# An Antibody Against Thioredoxin-Dependent Peroxiredoxin, Edit by Edit

Target, thioredoxin-dependent peroxiredoxin: MAIVVNKPLPEFEANATGGIKVSNVSHLGQILILYFYPKDNTPGCTTEAMQFRDKFKDFVKAGAVVFGVSRDNMKSHDDFKEKLELPFELIADTEEKMCHMFGVVKNKIMYGKKVKGIERSTFLIGPDGTVAQEWRGLKVPGHVDEVLKAVKTLKSAAGKAAAPAKEAAASVKEDPVQEAA

Starting antibody Fv, each chain numbered sequentially from its first residue: VH: EVQLQESGPSLVKPSQTLSLTCSVTGDSDDSDSWSWIRKFPGNKLEYMGYIYSGGETHYHPSLKSRISITRDTSKNQHYLQLSSVTTEDTATYYCANAILEYWGEGTLVTVSA VL: DIVLTQSPATLSVTPGDSVSLSCRASQSIGSPLHWYQQKSHESPRLLIKYAKKLESGIPSRFSGSGSGTDFTLSINSVETEDFGMYFCQQSYDDDVTFGGGTKLEIK

Co-folded model of the target and the binder:
Amino acid sequence: MAIVVNKPLPEFEANATGGIKVSNVSHLGQILILYFYPKDNTPGCTTEAMQFRDKFKDFVKAGAVVFGVSRDNMKSHDDFKEKLELPFELIADTEEKMCHMFGVVKNKIMYGKKVKGIERSTFLIGPDGTVAQEWRGLKVPGHVDEVLKAVKTLKSAAGKAAAPAKEAAASVKEDPVQEAA
Amino acid sequence: EVQLQESGPSLVKPSQTLSLTCSVTGDSDDSDSWSWIRKFPGNKLEYMGYIYSGGETHYHPSLKSRISITRDTSKNQHYLQLSSVTTEDTATYYCANAILEYWGEGTLVTVSA
Amino acid sequence: DIVLTQSPATLSVTPGDSVSLSCRASQSIGSPLHWYQQKSHESPRLLIKYAKKLESGIPSRFSGSGSGTDFTLSINSVETEDFGMYFCQQSYDDDVTFGGGTKLEIK
């Protein structure tokens, strides 16, 4: 299933640092940010992680949760998270399931050998689980600020859409489990 | 404690390929991405590039046509090859991890006829 | 490439003086600016990472400040072992660059 802007996030499940599981439904009600990066402990990837960390309080204030995604294993992620003091969790996509689902794998020829690389990408998912925006093939400079601006815009729009129906509240006690997500 | 040691020839003739080995030893919690850096006469430092465990590399754009970084994980070694050298490639060459926390001792390579 | 300009090129001081070394980036880079010390016949040693974070094992007389384009390494009360070269390095992206260095020498 391909990722399509303005459509629900396809079904997936993944493990992150901190014993956290992440899925297409695990963070409904919050804005979900998934940023894909090539490798722990490299210059650009370290900078990107630090920039998300430095803005983390702003993301939380805007109702967002952040996960970094790479093919590194959980031990590498635990060490990277600790070294940089990241306040968010990192998904260990060691089998490349999320990388393929999100279409961020590209082929390269390295040292006469065909290898797969991760195209640096970020996905913004609304509180209803719908993909709101994507950035593919991005450069680290300025990116985190652009994501934060998009998050703030999405929060404002989602807040208006989620505003309680004041007239209906007087007469309605509907089954809450049937409320659309 | 991670330790890095460069080895290879100290003298290379112009037009030849410069080849260096970095041996990695010690207790590592570690990044498996390794880099090469060189320091020219006059104290100019240049980050040449790095390699991941899966063989993916990133090279400085000015070197892309001449540089090759490879690794042998079974030996805990990574290698630098720089082709078609000139006297302008004379420098002290260091290996390090990709984010430059751990540096080797460096090895001077002179390119001269 | 992001150019890092270090000033002054040489700084002559007496042990006990407090000093500041400047690094200026050719564009705004935020905080991924790092400082290294290199003494004669030694490899570079990381002192400060991400503009302000002191590396483990580095004396507290070293500190870093700045963001964006203008960065400073400060040494409070220079000691005799502090003389040598100091380099800044940026990692804003994977095209890492270094400054030209500042030589800290005894007056």

Every structure here, and every gain, loss or tie in binding, is a computed estimate and not a laboratory measurement.

## VH A98→T + VL D93→E

A98, in CDR-H3, lay against target T42. D93, in CDR-L3, made only slight contact with target P43 and G44. The first replacement added a polar, slightly larger side chain; the second kept the negative charge but lengthened it.

Predicted affinity for the target, compared with the parent, was lower. The model gave no reliable placement for either new residue, so the contacts cannot explain the loss. If D93→E contributed, length is a likelier culprit than charge, which did not change. The parent stayed as it was.

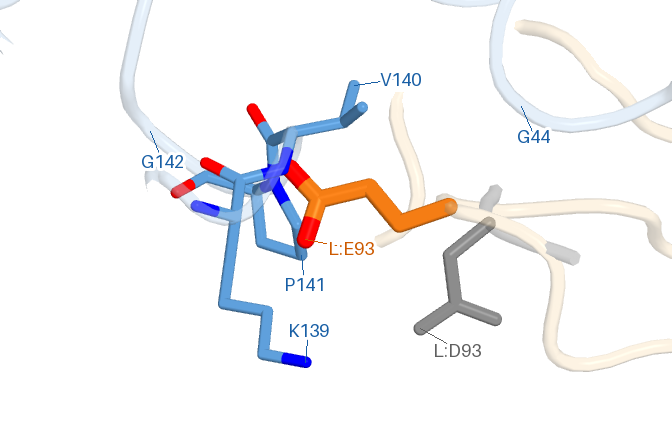
Close-up of VL D93→E laid onto the earlier design's pose, with the old side chain gray, the new one orange, and target residues G44, K139, V140, P141 and G142 blue. Throughout, dashed lines are the polar contacts of just the one model drawn; the text goes by what most predictions agree on, which may be fewer bonds.

## VH A98→I + VL D93→E

The same two positions changed again, from the same parent. This time A98, the small neighbor of target T42, became a bulky hydrophobic residue, while D93 again became E.

Honestly, the double mutant looked like a step backward in the predictions. Its interface was not modelled reliably either. D93→E was common to both variants so far, which makes it a suspect, but no variant tested it alone. The parent was kept.

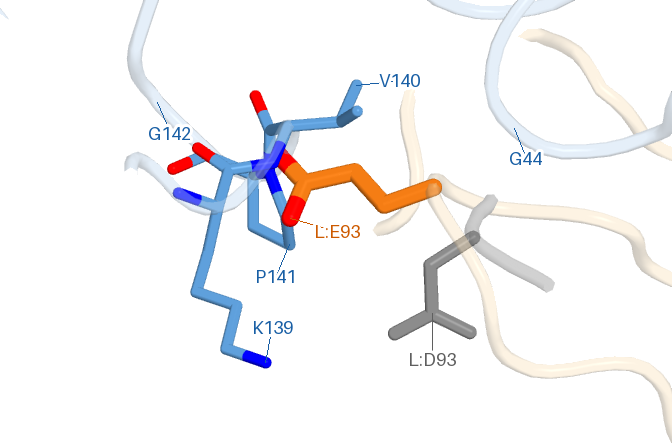
Close-up of VL D93→E laid onto the earlier design's pose, with target residues G44, K139, V140, P141 and G142.

## VH Y52→G + VH E101→F

Y52, in CDR-H2, rested against target P38, K39 and T42. E101, in CDR-H3, formed a salt bridge with target K83. The replacements removed one side chain entirely and exchanged an acid for an aromatic ring.

Set against the parent, this variant was predicted to be a weaker binder of the target. No trustworthy new contacts emerged. A plausible reason is that G has no side chain to cover the target and F has no charge to offer K83, though the two effects cannot be separated. The parent remained.

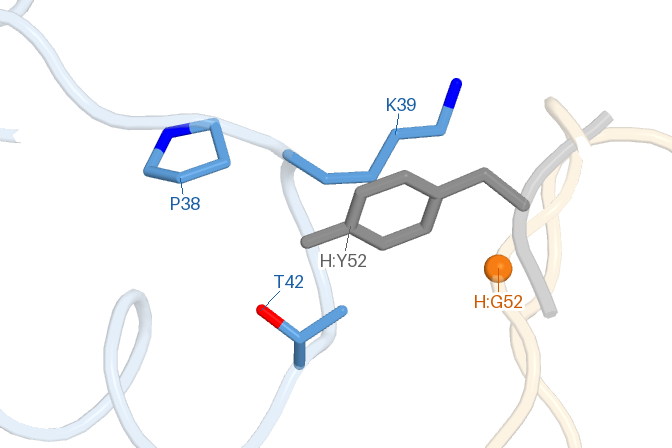
Close-up of VH Y52→G, with target residues P38, K39 and T42.

## VH Y50→R + VL D94→S

Y50, in CDR-H2, sat against target T42 and P43. D94, in CDR-L3, used its side chain for a hydrogen bond to the backbone of target G44 and for a salt bridge with target R120.

The pair seemed to hurt predicted binding. The new side chains could not be placed with confidence. S is uncharged, so it could not have kept the salt bridge with R120, which may be part of the cost; the share owed to Y50→R is unknown. The design did not change.

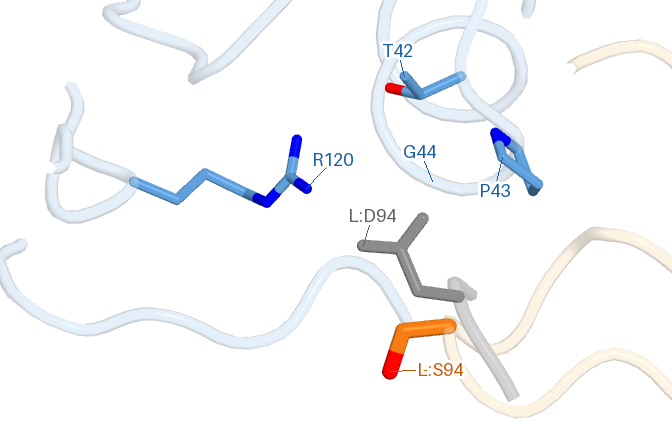
Close-up of VL D94→S laid onto the earlier design's pose, with target residues T42, P43, G44 and R120.

## VH Y52→D + VL S91→D

Y52 still covered target P38, K39 and T42. S91, in CDR-L3, touched target P43 and made a hydrogen bond from its own backbone to target T47. Both positions received a short acid.

Predicted binding to the target was impaired. The modelled interface was again too uncertain to read. An acid near K39 might sound attractive, but D is also smaller and far more polar than Y, so lost packing at position 52 is a reasonable suspicion. The parent carried on.

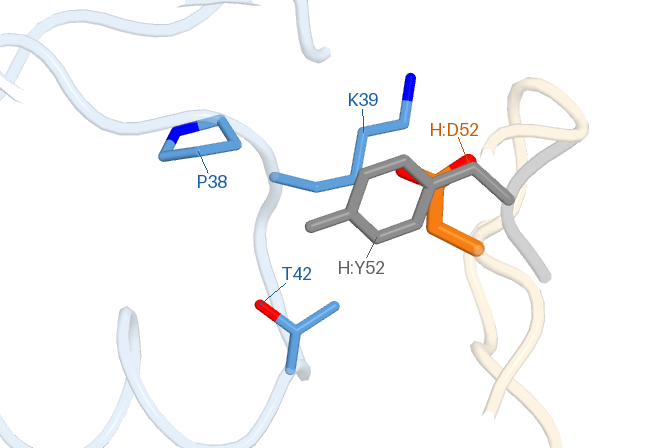
Close-up of VH Y52→D, with target residues P38, K39 and T42.

## VH S31→Y + VH A98→G + VL S91→R + VL D94→Y

Four replacements came together. S31, in CDR-H1, had no steady target contact. A98 touched target T42, S91 met P43 and bonded through its backbone to T47, and D94 engaged the G44 backbone and R120.

In terms of target binding, the set presumably made the binder inferior to the parent. No dependable contacts were predicted for the new residues. Y at position 94 lacks the negative charge that paired with R120, one likely cost among four entangled edits. The parent was retained.

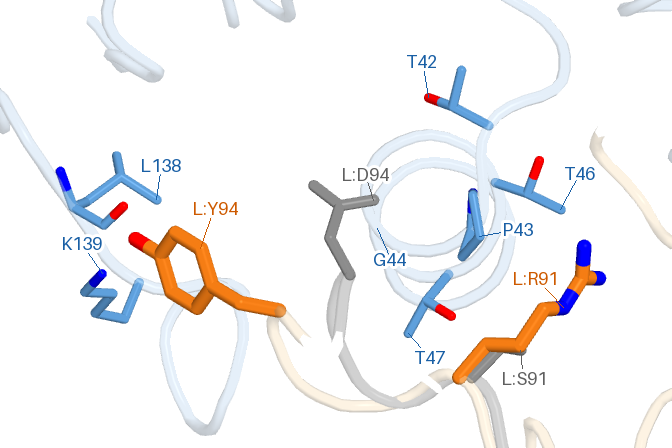
Close-up of VL D94→Y and VL S91→R laid onto the earlier design's pose, with target residues T42, P43, G44, T46, T47, L138 and K139.

## VH Y52→L

Here position 52 changed alone. Y52 lay across target P38, K39 and T42; L is smaller and not aromatic, but still hydrophobic.

Predicted affinity for the target was far higher than the parent's, and L52 was carried forward. The new side chain rested against K39 only. L may suit the carbon chain of that lysine, but a shorter contact list does not explain so large a gain. Because nothing else changed, the predicted benefit does belong to this replacement.

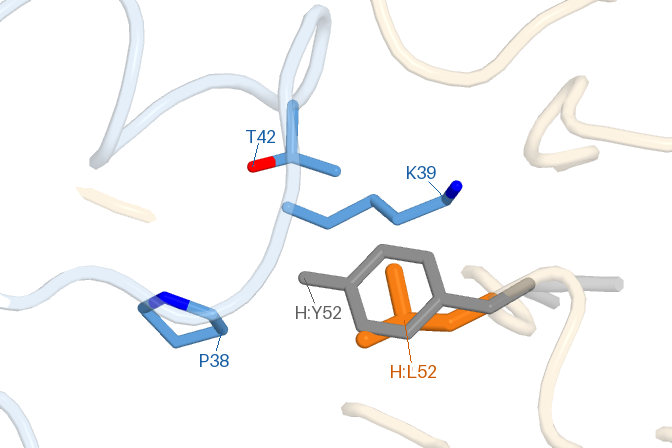
Close-up of VH Y52→L, with target residues P38, K39 and T42.

## VH S31→G + VH L52→D + VH A98→I + VL D93→N

In the new parent, the backbone of S31 bonded to target K39, L52 covered K39, and A98 touched T42. D93 brushed target P43, G44 and P141.

Honestly, this combination looked like a large step backward in the predictions. Its new contacts could not be modelled with confidence. Trading hydrophobic L52 for charged D is a likely contributor, but three other changes came with it. The parent with L52 stayed.

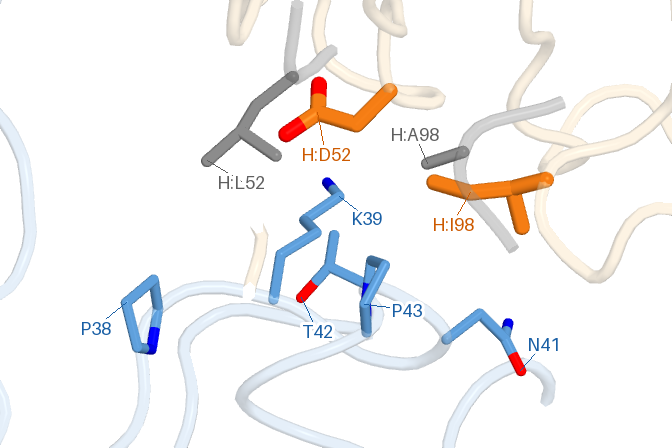
Close-up of VH A98→I and VH L52→D, with target residues P38, K39, N41, T42 and P43.

## VH S33→I + VL D93→T

S33, in CDR-H1, had only marginal contact with target K39 and T42, and D93 was similarly peripheral to P43, G44 and P141. One replacement added hydrophobic bulk; the other removed a charge.

Set against the parent, the variant was predicted to be a weaker binder. I33 did settle against K39, N41 and T42, while T93 kept D93's slight contacts. VL Y92 also gained packing and a backbone hydrogen bond at T47. Meanwhile, the S31 backbone bond to K39 disappeared, as did VH Y50's contact with P43 and A98's with T42. Those losses may have outweighed the gains. The parent was unchanged.

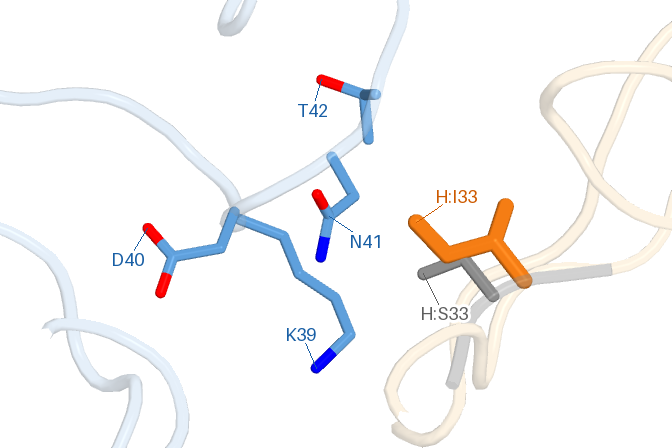
Close-up of VH S33→I, with target residues K39, D40, N41 and T42.

## VH S33→I + VH S53→D + VH A98→V + VH I99→E

S33 returned to I, now with three companions. S53, in CDR-H2, had a hydrogen bond to target K39; A98 touched T42; and I99, in CDR-H3, lay against N41, T42 and P43.

The set seemed to help predicted binding, and all four replacements were carried forward. D53 formed a salt bridge with K39, E99 formed one with K83, I33 rested on K39, and V98 met N41. E101 lost its own salt bridge with K83, so E99 in effect took over that partner. Placing acids opposite target lysines is the likeliest benefit, though no single edit was isolated.

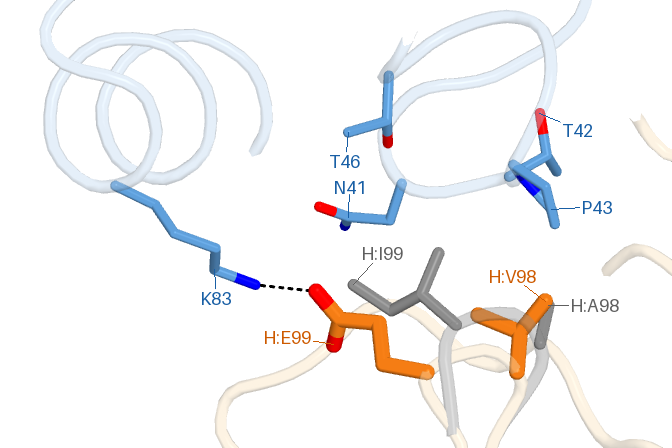
Close-up of VH I99→E and VH A98→V, with target residues N41, T42, P43, T46 and K83.

## VH Y59→W + VL S31→E

Y59, in CDR-H2, grazed target Y111. VL S31, in CDR-L1, had a similarly faint contact with M50. The replacements offered a larger aromatic surface and a new negative charge.

Binding to the target was predicted to be improved, and both changes were kept. W59 now covered M110. E31 lay against M50 and formed a salt bridge with R53, although it also sat near the negatively charged D54. Elsewhere, D94 lost its salt bridge with R120. The new pairing with R53 may help, but W59 could equally deserve credit.

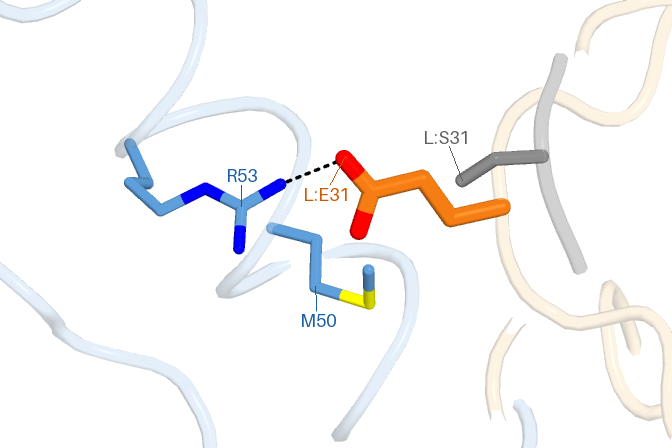
Close-up of VL S31→E, with target residues M50 and R53.

## VL G30→M + VL P32→L

These CDR-L1 positions flank E31. G30 had no steady target contact, and P32 only skimmed T47. Both became larger, flexible hydrophobic residues.

In terms of target binding, the pair presumably made the binder superior to the parent, and both joined the design. M30 covered M50 and Q51, while L32 reached T47 and M50. W59 also picked up Y111. Added hydrophobic contact around M50 is the simplest explanation, shared between the two edits.

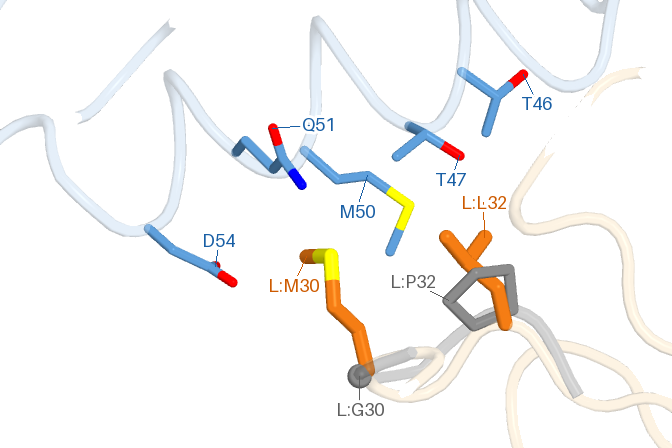
Close-up of VL P32→L and VL G30→M, with target residues T46, T47, M50, Q51 and D54.

## VH L52→P + VL L32→F

L52 was resting on target K39, and L32 on T47 and M50. Both replacements were hydrophobic, one rigid and one aromatic.

Predicted affinity for the target was far lower than the parent's. F32 kept L32's contacts and added Q51, but P52 left K39 for M110 and the whole binding pose shifted. D94 recovered its salt bridge with R120, yet E56, in CDR-H2, lost its own with K108. That lost charge pair may be part of the damage. The parent was kept.

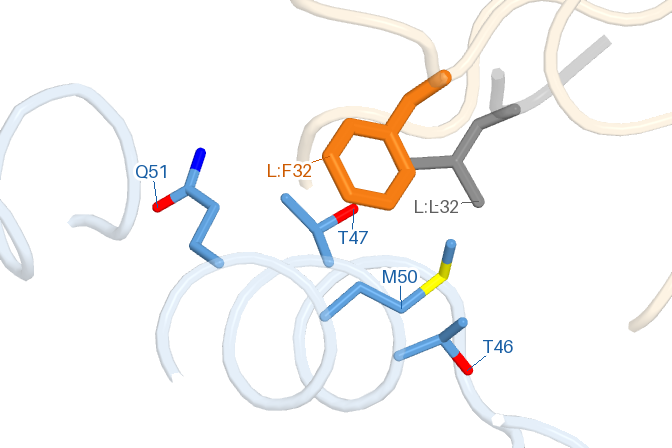
Close-up of VL L32→F, with target residues T46, T47, M50 and Q51.

## VH Y50→F + VL L32→F + VL S91→A + VL Y92→K

VH Y50 touched T42, L32 covered T47 and M50, and S91 met P43. Y92, in CDR-L3, packed against T47, bonded to it through its backbone, and had a hydrogen bond with Q51.

Honestly, the quadruple mutant looked like a large step backward in the predictions. F50 and F32 kept their predecessors' contacts. A91 lost P43 but gained a backbone bond to T47. K92 kept its backbone bond to T47, but gave up packing there and the bond with Q51, moving to P141. Losing the aromatic Y92 may matter most, though the edits were not separated. The parent stood.

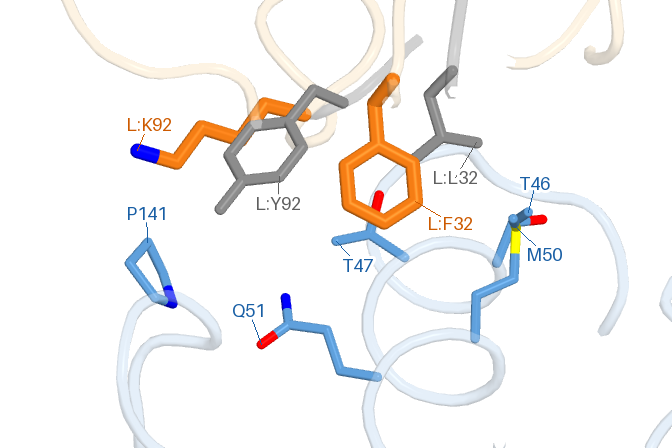
Close-up of VL L32→F and VL Y92→K, with target residues T46, T47, M50, Q51 and P141.

## VH D29→Q + VH E99→W

D29, in CDR-H1, had a faint contact with target K75. E99 lay against N41 and held the salt bridge with K83.

Set against the parent, this variant was predicted to be a weaker binder of the target. Q29 kept the faint contact, and W99 covered both N41 and K83. VH D32 even gained a salt bridge with K39. But W carries no charge, so the E99–K83 pairing was gone, a probable cost. W59 also lost Y111. The parent was not replaced.

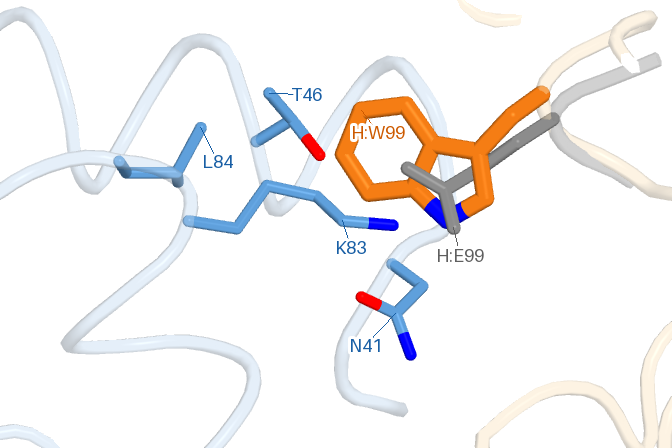
Close-up of VH E99→W, with target residues N41, T46, K83 and L84.

## The best design

The overall best was the variant that introduced VL G30→M + P32→L, on top of the earlier accepted changes. It was predicted to bind far better than the starting antibody.

Best design: VH: EVQLQESGPSLVKPSQTLSLTCSVTGDSDDSDIWSWIRKFPGNKLEYMGYILDGGETHWHPSLKSRISITRDTSKNQHYLQLSSVTTEDTATYYCANVELEYWGEGTLVTVSA VL: DIVLTQSPATLSVTPGDSVSLSCRASQSIMELLHWYQQKSHESPRLLIKYAKKLESGIPSRFSGSGSGTDFTLSINSVETEDFGMYFCQQSYDDDVTFGGGTKLEIK

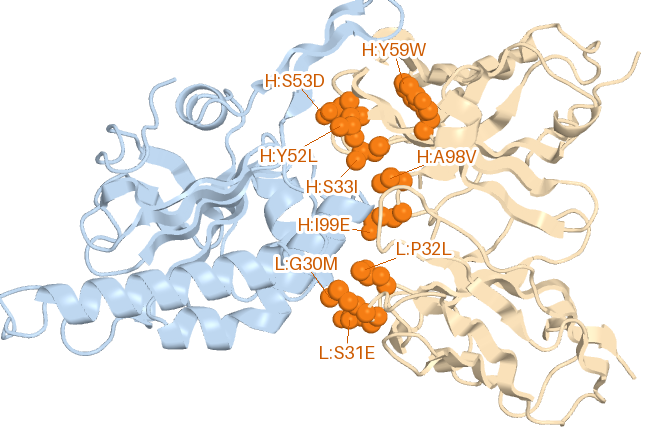
The whole final complex, with the target pale blue, the binder pale orange, and the side chains that differ from the start shown as orange spheres.

## What this target wants from a binder

The predictions favor acids opposite the target's lysines. In the best design, VH D53 pairs with K39, E56 with K108 and E99 with K83. Replacing E99 with W coincided with a loss, though D29→Q came along. On VL, E31 pairs with R53 despite the nearby D54, and K53 supplies the opposite charge for E85.

Beside those charges, K39 also favors hydrophobic company. VH L52 is the clearest lesson, because it was tested alone. G, D and P at that position all appeared in losing variants, always with companions. I33 is less certain: it lost in one combination and won in another.

The helix carrying T47, M50 and Q51 favors hydrophobic side chains from CDR-L1, here M30 and L32. F at position 32 kept similar contacts but appeared only in variants with large predicted losses. An aromatic residue at VL 92 is worth keeping, while a broad aromatic at VH 59 suits M110 and Y111.

Some positions favor restraint. In CDR-L3, every replacement tried at 91, 93 or 94 belonged to a losing variant, so S91, D93 and D94 are best left alone, even though none was tested singly. D94 still bonds to the G44 backbone without its R120 salt bridge. At VH 98, T, I and G accompanied losses and V a gain, so no simple size rule holds. The broad advice is to match charge with opposite charge, keep hydrophobic cover on K39 and M50, and avoid putting an acid at VH 52, even with a lysine nearby.